# Editing a nanobody against an anti-sigma factor antagonist

The target is an anti-sigma factor antagonist from Flammeovirgaceae.

Target sequence: MSKVEVIQCDEGEFHVIKINGEVDAASSLEIDEVLEQVSKLFRNILVDCTGLTYISSAGIGVFTSRIDEWEEKGTSLVFFGMASNVETVFRILGLDQLLSIVTTIDEAKDLINGLQENS

Starting nanobody, numbered sequentially along the chain: EVQLLESGGGLVQPGGSLRLSCAASGRKLIRYILAWFRQAPGKERELVSEIYINGKTNYADSVKGRFTISRDNSKNTLYLQMNSLKPEDTAVYYCNAKTYIGNEYVDYWGQGTLVTVSS

Predicted starting complex, target first:
Amino acid sequence: MSKVEVIQCDEGEFHVIKINGEVDAASSLEIDEVLEQVSKLFRNILVDCTGLTYISSAGIGVFTSRIDEWEEKGTSLVFFGMASNVETVFRILGLDQLLSIVTTIDEAKDLINGLQENS
Amino acid sequence: EVQLLESGGGLVQPGGSLRLSCAASGRKLIRYILAWFRQAPGKERELVSEIYINGKTNYADSVKGRFTISRDNSKNTLYLQMNSLKPEDTAVYYCNAKTYIGNEYVDYWGQGTLVTVSS
Repeated sequence: MSKVEVIQCDEGEFHVIKINGEVDAASSLEIDEVLEQVSKLFRNILVDCTGLTYISSAGIGVFTSRIDEWEEKGTSLVFFGMASNVETVFRILGLDQLLSIVTTIDEAKDLINGLQENS
Repeated sequence: EVQLLESGGGLVQPGGSLRLSCAASGRKLIRYILAWFRQAPGKERELVSEIYINGKTNYADSVKGRFTISRDNSKNTLYLQMNSLKPEDTAVYYCNAKTYIGNEYVDYWGQGTLVTVSS
């Protein structure tokens, strides 16, 4: 039973994936399907975590399994808006060293292509 | 965390070309905004060129059309191709990597490589 909602939208050059709710091994399958799709179509991806209330280590696997693919394709993917409990899971697993995680959407956009002045 | 080592500097005649390299270790360059800076004797360090995570580039007006920044993710190396060199390009050139850590913009610097343009 899925406890997650994934909403997609475009903001200029960026494709935004918003994750609402809880991500565990089962609910992460919906995210995995979205990631497979968007990785083929978009180069600038923002993951909006502002609605993400929980993530398990198993649920994070859908992101970690794709890190090599994103590096090879030159895909720019940045997470933002994590609550402290969610960010802690990423840190414990060492993923803050492998993934770009920032606080705000403006920081994420700036890291990707320097758009903090564009609104 | 990321360690940067520049090479490729030297003495070149006006109109000549050089290619600078910046080898990174410890972390993957693809996660950073990357730049070349230079510092001429008695002057402040100035931005020469930068490349964002998505590959978008910026150049100082003084080098546009003559310099090209690029990166090779498989070799974890940043490059600066410098053509049509002029005496005013004489400087120590520094590799720079930038990201956000804990809401703070963080810079990492190499030790620099000297470029001298003189007849």

All structures and binding outcomes here are computed predictions, not measurements.

## 1. What does Y100N do in CDR3?

Predicted affinity decreases sharply. The starting tyrosine lies against target V102, E107 and D110 and hydrogen-bonds to D110, whereas the asparagine candidate yields no reliable complex. Asparagine can form hydrogen bonds too, but probably lacks the reach and broad ring this patch needs. The starting design remains the current lead.

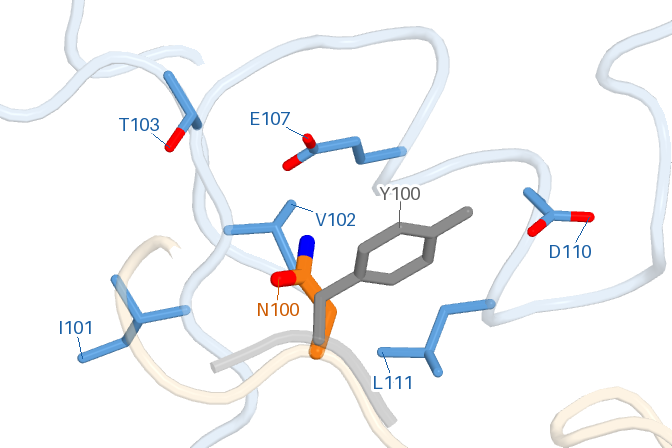
Y100N is laid onto the earlier pose near target V102, E107 and D110, with the old side chain gray, the new one orange and target residues blue. Only one of the repeated predictions is pictured each time, with dashes for its possible hydrogen bonds; a bond that most other predictions lack is treated as absent in the text.

## 2. How does I53L + Y100I + Y105W fare?

Predicted affinity decreases, so none of these edits is kept. In CDR2, L53 preserves the backbone hydrogen bonds and adds packing against target I112. In CDR3, W105 rests on target D110 and L111, but I100 loses both the packing and the hydrogen bond with D110. Nearby, binder N54 gains a hydrogen bond to target N113, while Y52, N54 and K56 shed some packing. Losing the tyrosine at 100 is a plausible cause, though this candidate cannot separate the edits.

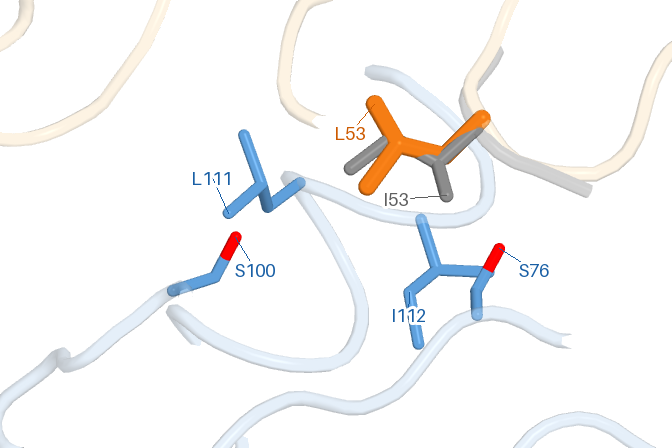
I53L is shown with target S76, L111 and I112.

## 3. What comes of K28R in CDR1?

Predicted affinity is essentially unchanged, and the lysine stays. It only grazes target E71, and arginine only grazes target Q97 and L98. Exchanging one loosely engaged positive side chain for another seems to matter little.

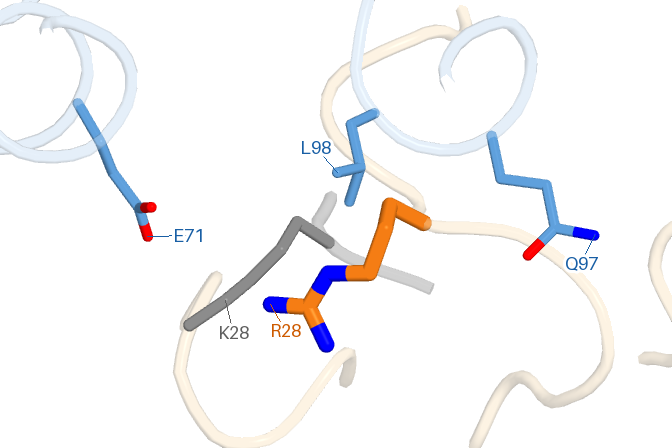
K28R is shown beside target E71, Q97 and L98.

## 4. What happens with N54R in CDR2?

There is a large decrease in predicted affinity, and the edit is dropped. N54 hydrogen-bonds through its backbone to target S76 and I112, and nestles against I112 and N113. Arginine has the same backbone atoms, yet no dependable pose emerges. Its long, charged side chain may not fit where the chains approach so closely.

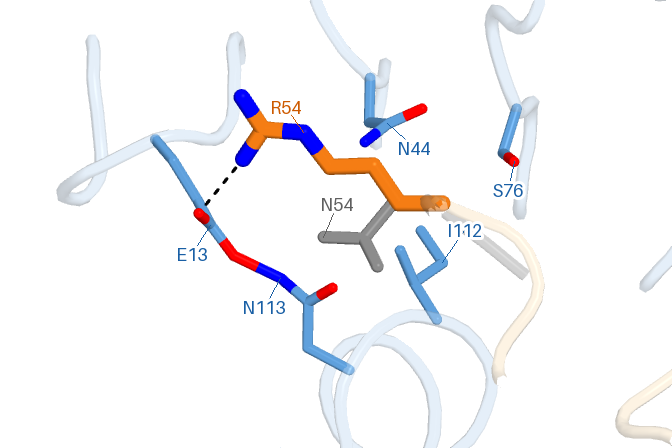
N54R is shown among target S76, I112 and N113.

## 5. What is the effect of I33K + T57I + G102F?

Predicted affinity decreases and the current lead stands. I33 in CDR1 touches target L111, while T57 in CDR2 and G102 in CDR3 have no lasting target contact. The candidate's binding pose is uncertain. A charge beside a leucine could be costly, as could a bulky ring replacing a flexible glycine, but no single edit can be blamed.

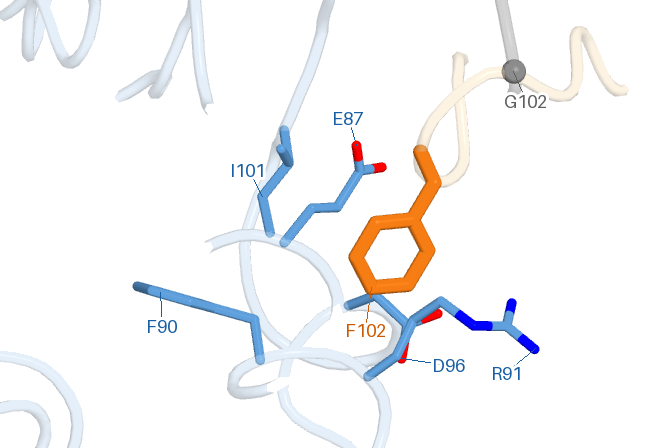
G102F is laid onto the earlier pose near target E87, F90 and R91.

## 6. Where does R27P in CDR1 take the design?

Predicted affinity increases, making this candidate the current lead. Proline gives up arginine's hydrogen bond to target Q97 but still sits against that residue, and neighboring binder K28 gains a backbone-to-backbone hydrogen bond with Q97. Proline restricts backbone motion, so it may hold the loop in a shape that suits this part of the target.

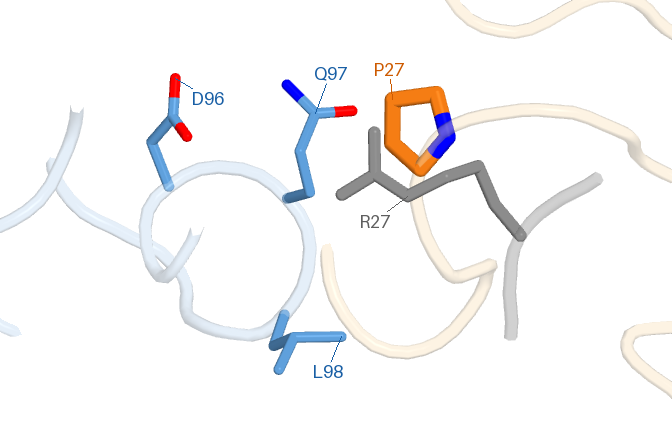
R27P is shown next to target D96, Q97 and L98.

## 7. What does I53A do in CDR2?

Predicted affinity decreases steeply, so isoleucine stays. I53 presses against target S76 and L111 while its backbone hydrogen-bonds to S76, L111 and I112. Alanine could in principle keep those bonds, but no convincing complex forms in the model. They probably need the support of a larger hydrophobic side chain.

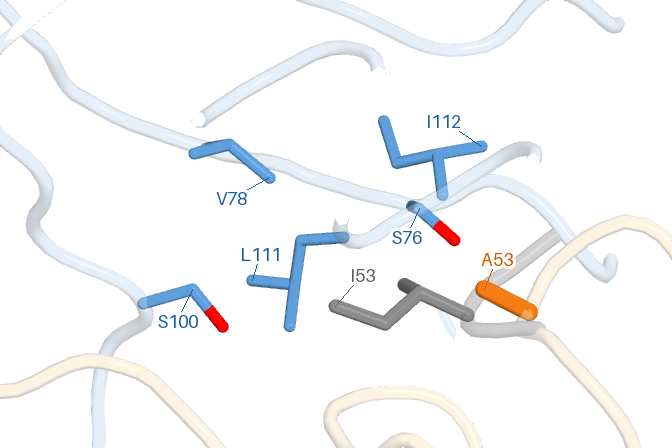
I53A is shown with target S76, V78, L111 and I112.

## 8. How does Y105W fare alone in CDR3?

The edit brings a large decrease in predicted affinity and is discarded. Y105 only brushes target D110, and the tryptophan candidate has no trustworthy pose. So faint a contact does not explain the loss. The packing that W105 showed in candidate 2 is evidently no guarantee of a benefit.

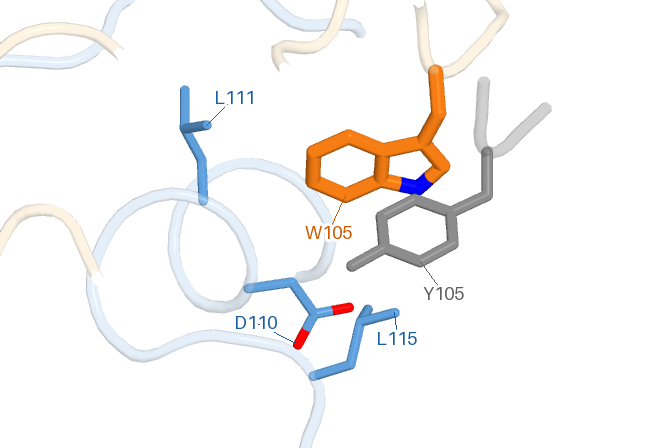
Y105W is shown near target D110 and L111.

## 9. What does K28R do with proline at 27?

Predicted affinity holds about level, and the edit is not adopted. In the current lead, K28 forms a salt bridge with target E71. Arginine loses it but keeps the backbone bond to target Q97 and the packing on L98, while binder Y52 loses contact with target I112. The salt bridge appears dispensable in this setting.

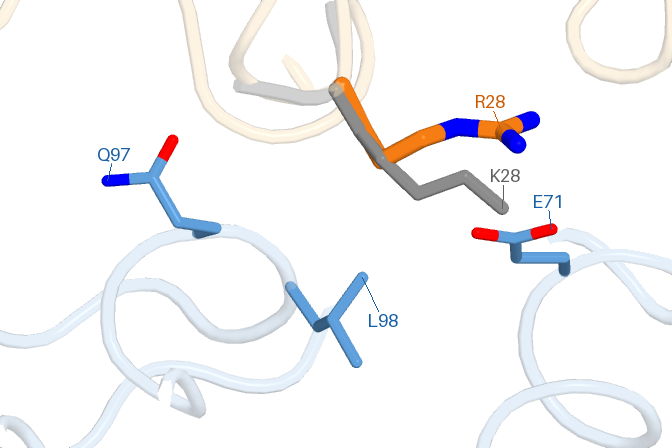
K28R is shown with target E71, Q97 and L98.

## 10. What comes of P27I + I30F + Y100F?

Predicted affinity decreases greatly, leaving the current lead in place. In CDR1, P27 meets target Q97 and I30 meets target E71. In CDR3, phenylalanine keeps the ring of Y100 but lacks the hydroxyl for bonding to target D110. With no reliable pose, the cause could be that missing bond, a looser CDR1, added bulk at 30 or some combination.

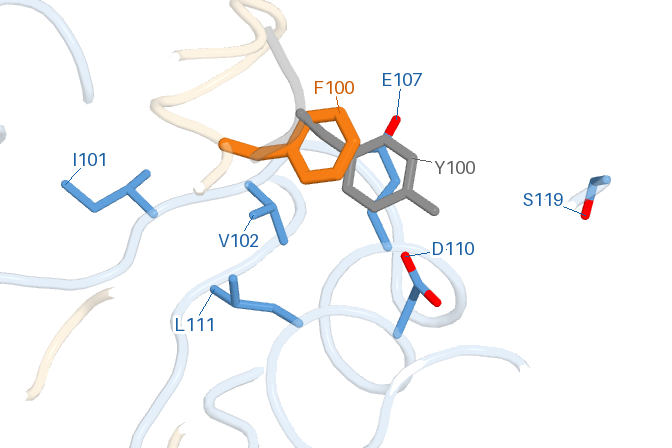
Y100F is shown near target E107, D110 and L111.

## 11. What happens with I53L alone in CDR2?

Predicted affinity increases, and leucine joins P27 in the current lead. It retains the backbone bonds to target S76, L111 and I112 and the packing against L111, though it no longer packs against S76. No new contact explains the gain. Leucine matches isoleucine in size but branches farther from the backbone, which may fit more comfortably. This also suggests that the other edits were behind the loss in candidate 2, although that design lacked P27.

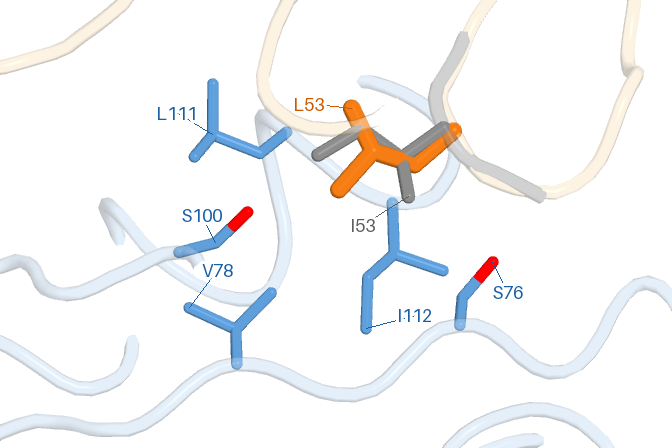
I53L is shown among target S76, V78, L111 and I112.

## 12. How does G26N + K56T + N103K fare?

A large decrease in predicted affinity follows, and the edits are set aside. G26 in CDR1 is at the fringe of target Q97. K56 in CDR2 hydrogen-bonds to the backbone of target N113, and N103 in CDR3 hydrogen-bonds to target T103. The candidate cannot be placed with confidence. Threonine may be too short and lysine too long to preserve those bonds, but the individual effects are unknown.

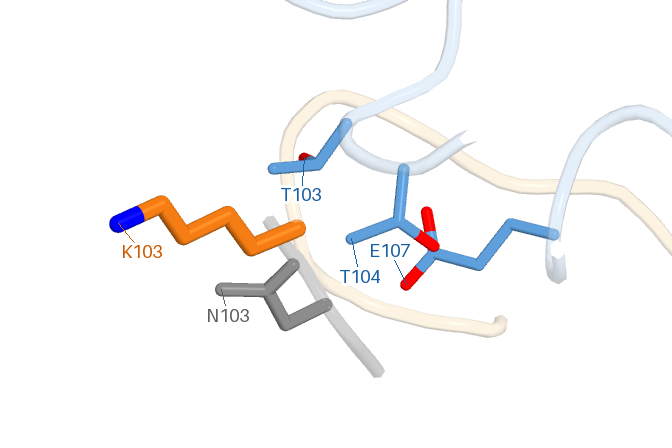
N103K is laid onto the earlier pose near target T103, T104 and E107.

## 13. What is the effect of R31L + K98R + G102D?

Predicted affinity increases, and all three edits enter the current lead. In CDR1, R31 hydrogen-bonds to the backbone of target D96 and L99. Leucine gives up these bonds and lies along target Q97, L98, L99 and S100, a stretch whose leucines may suit a nonpolar partner. Binder K28 loses its contacts with Q97 and L98.

In CDR3, position 98 scarcely reaches target L111 before or after. G102 grazes target T103, whereas D102 sits near target E87, a like charge. L31 is a plausible source of the gain, but no candidate isolates it.

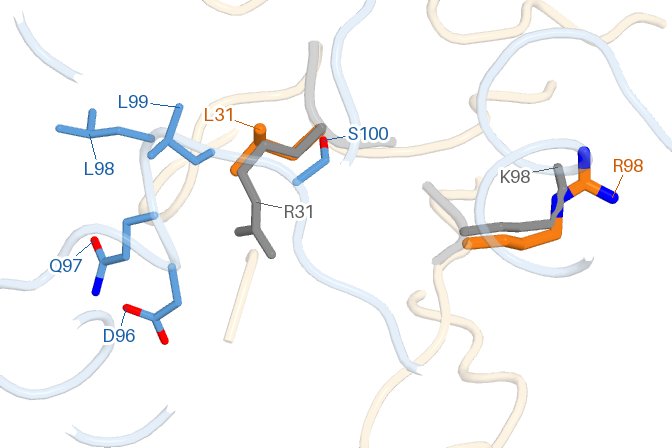
R31L and K98R are shown with target residues D96 through S100.

## 14. What does Y100S do in CDR3?

Predicted affinity decreases drastically, so tyrosine stays. Y100 now spans target V102, E107, D110 and L111 and still hydrogen-bonds to D110. The serine candidate gives no credible pose. As with asparagine, a small polar side chain seems unable to replace a ring that covers the surface and carries a hydroxyl out to its partner.

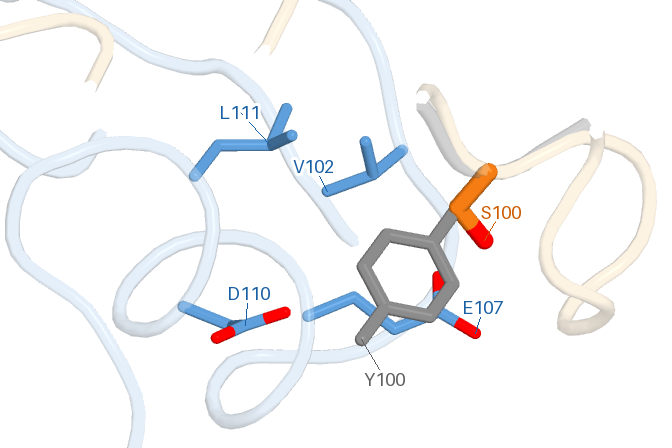
Y100S is laid onto the earlier pose beside target V102, E107, D110 and L111.

## 15. What comes of K28R + Y52K + Y100I?

Predicted affinity shows a large decrease, and the current lead is retained. The edits replace the CDR1 lysine paired with target E71, the CDR2 ring lying on target I112, N113 and G114, and the CDR3 ring bonded to target D110. The resulting pose is unresolved. K28R was neutral in earlier designs, so the lost tyrosines are the likelier causes, in unknown proportions.

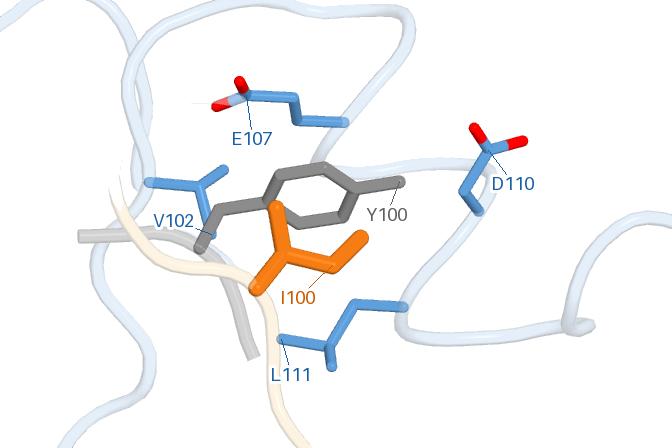
Y100I is shown near target V102, E107, D110 and L111.

## 16. What happens with D102S in CDR3?

Predicted affinity barely moves, and aspartate is kept. Serine removes the negative charge near target E87 and only skims target T103. Any repulsion is apparently mild, and aspartate itself seems unnecessary for the gain in candidate 13.

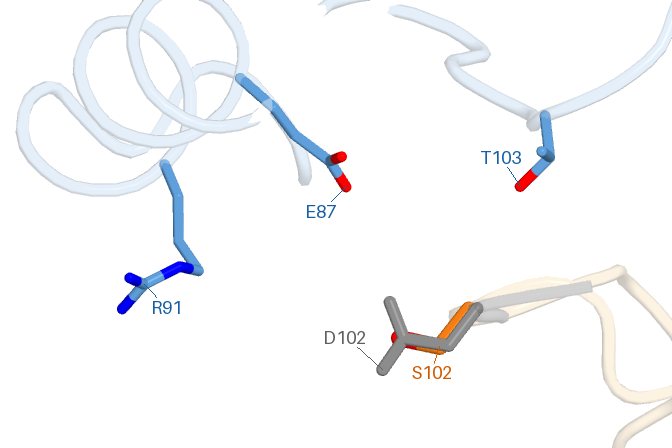
D102S is shown near target E87, R91 and T103.

## Which design is best overall?

Candidate 13 is best, carrying R27P + R31L + I53L + K98R + G102D. Its modelled interface is confident, and predicted affinity increases greatly over the start.

Final sequence: EVQLLESGGGLVQPGGSLRLSCAASGPKLILYILAWFRQAPGKERELVSEIYLNGKTNYADSVKGRFTISRDNSKNTLYLQMNSLKPEDTAVYYCNARTYIDNEYVDYWGQGTLVTVSS

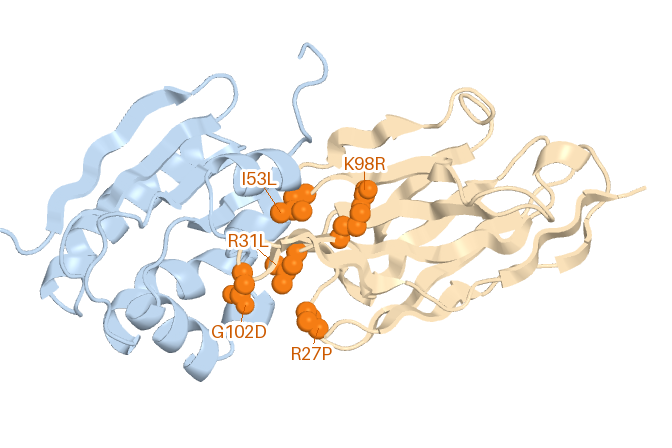
The final complex has the target in pale blue and the binder in pale orange, with side chains that differ from the start as orange spheres.

## What does this target want from a binder?

The predictions favor tyrosine at binder position 100, covering target V102, E107, D110 and L111 and hydrogen-bonding to D110. Every candidate replacing it fares worse, although only asparagine and serine are tested alone.

In CDR2, they favor close backbone pairing with target L111 and I112, plus backbone bonds to S76. Position 53 needs hydrophobic bulk, with leucine preferred to isoleucine, and asparagine suits position 54. Binder Y52, K56 and N103 also hold interface contacts, as do I30 and I33, but these are changed only in combinations.

In CDR1, the predictions favor proline at 27 against target Q97. Leucine at 31 fits along target Q97 through S100, though its own contribution is unproven. Position 28 accepts lysine or arginine, and CDR3 position 102 accepts aspartate or serine.

The edits the predictions most clearly argue against are small polar residues at 100, alanine at 53, arginine at 54 and tryptophan at 105.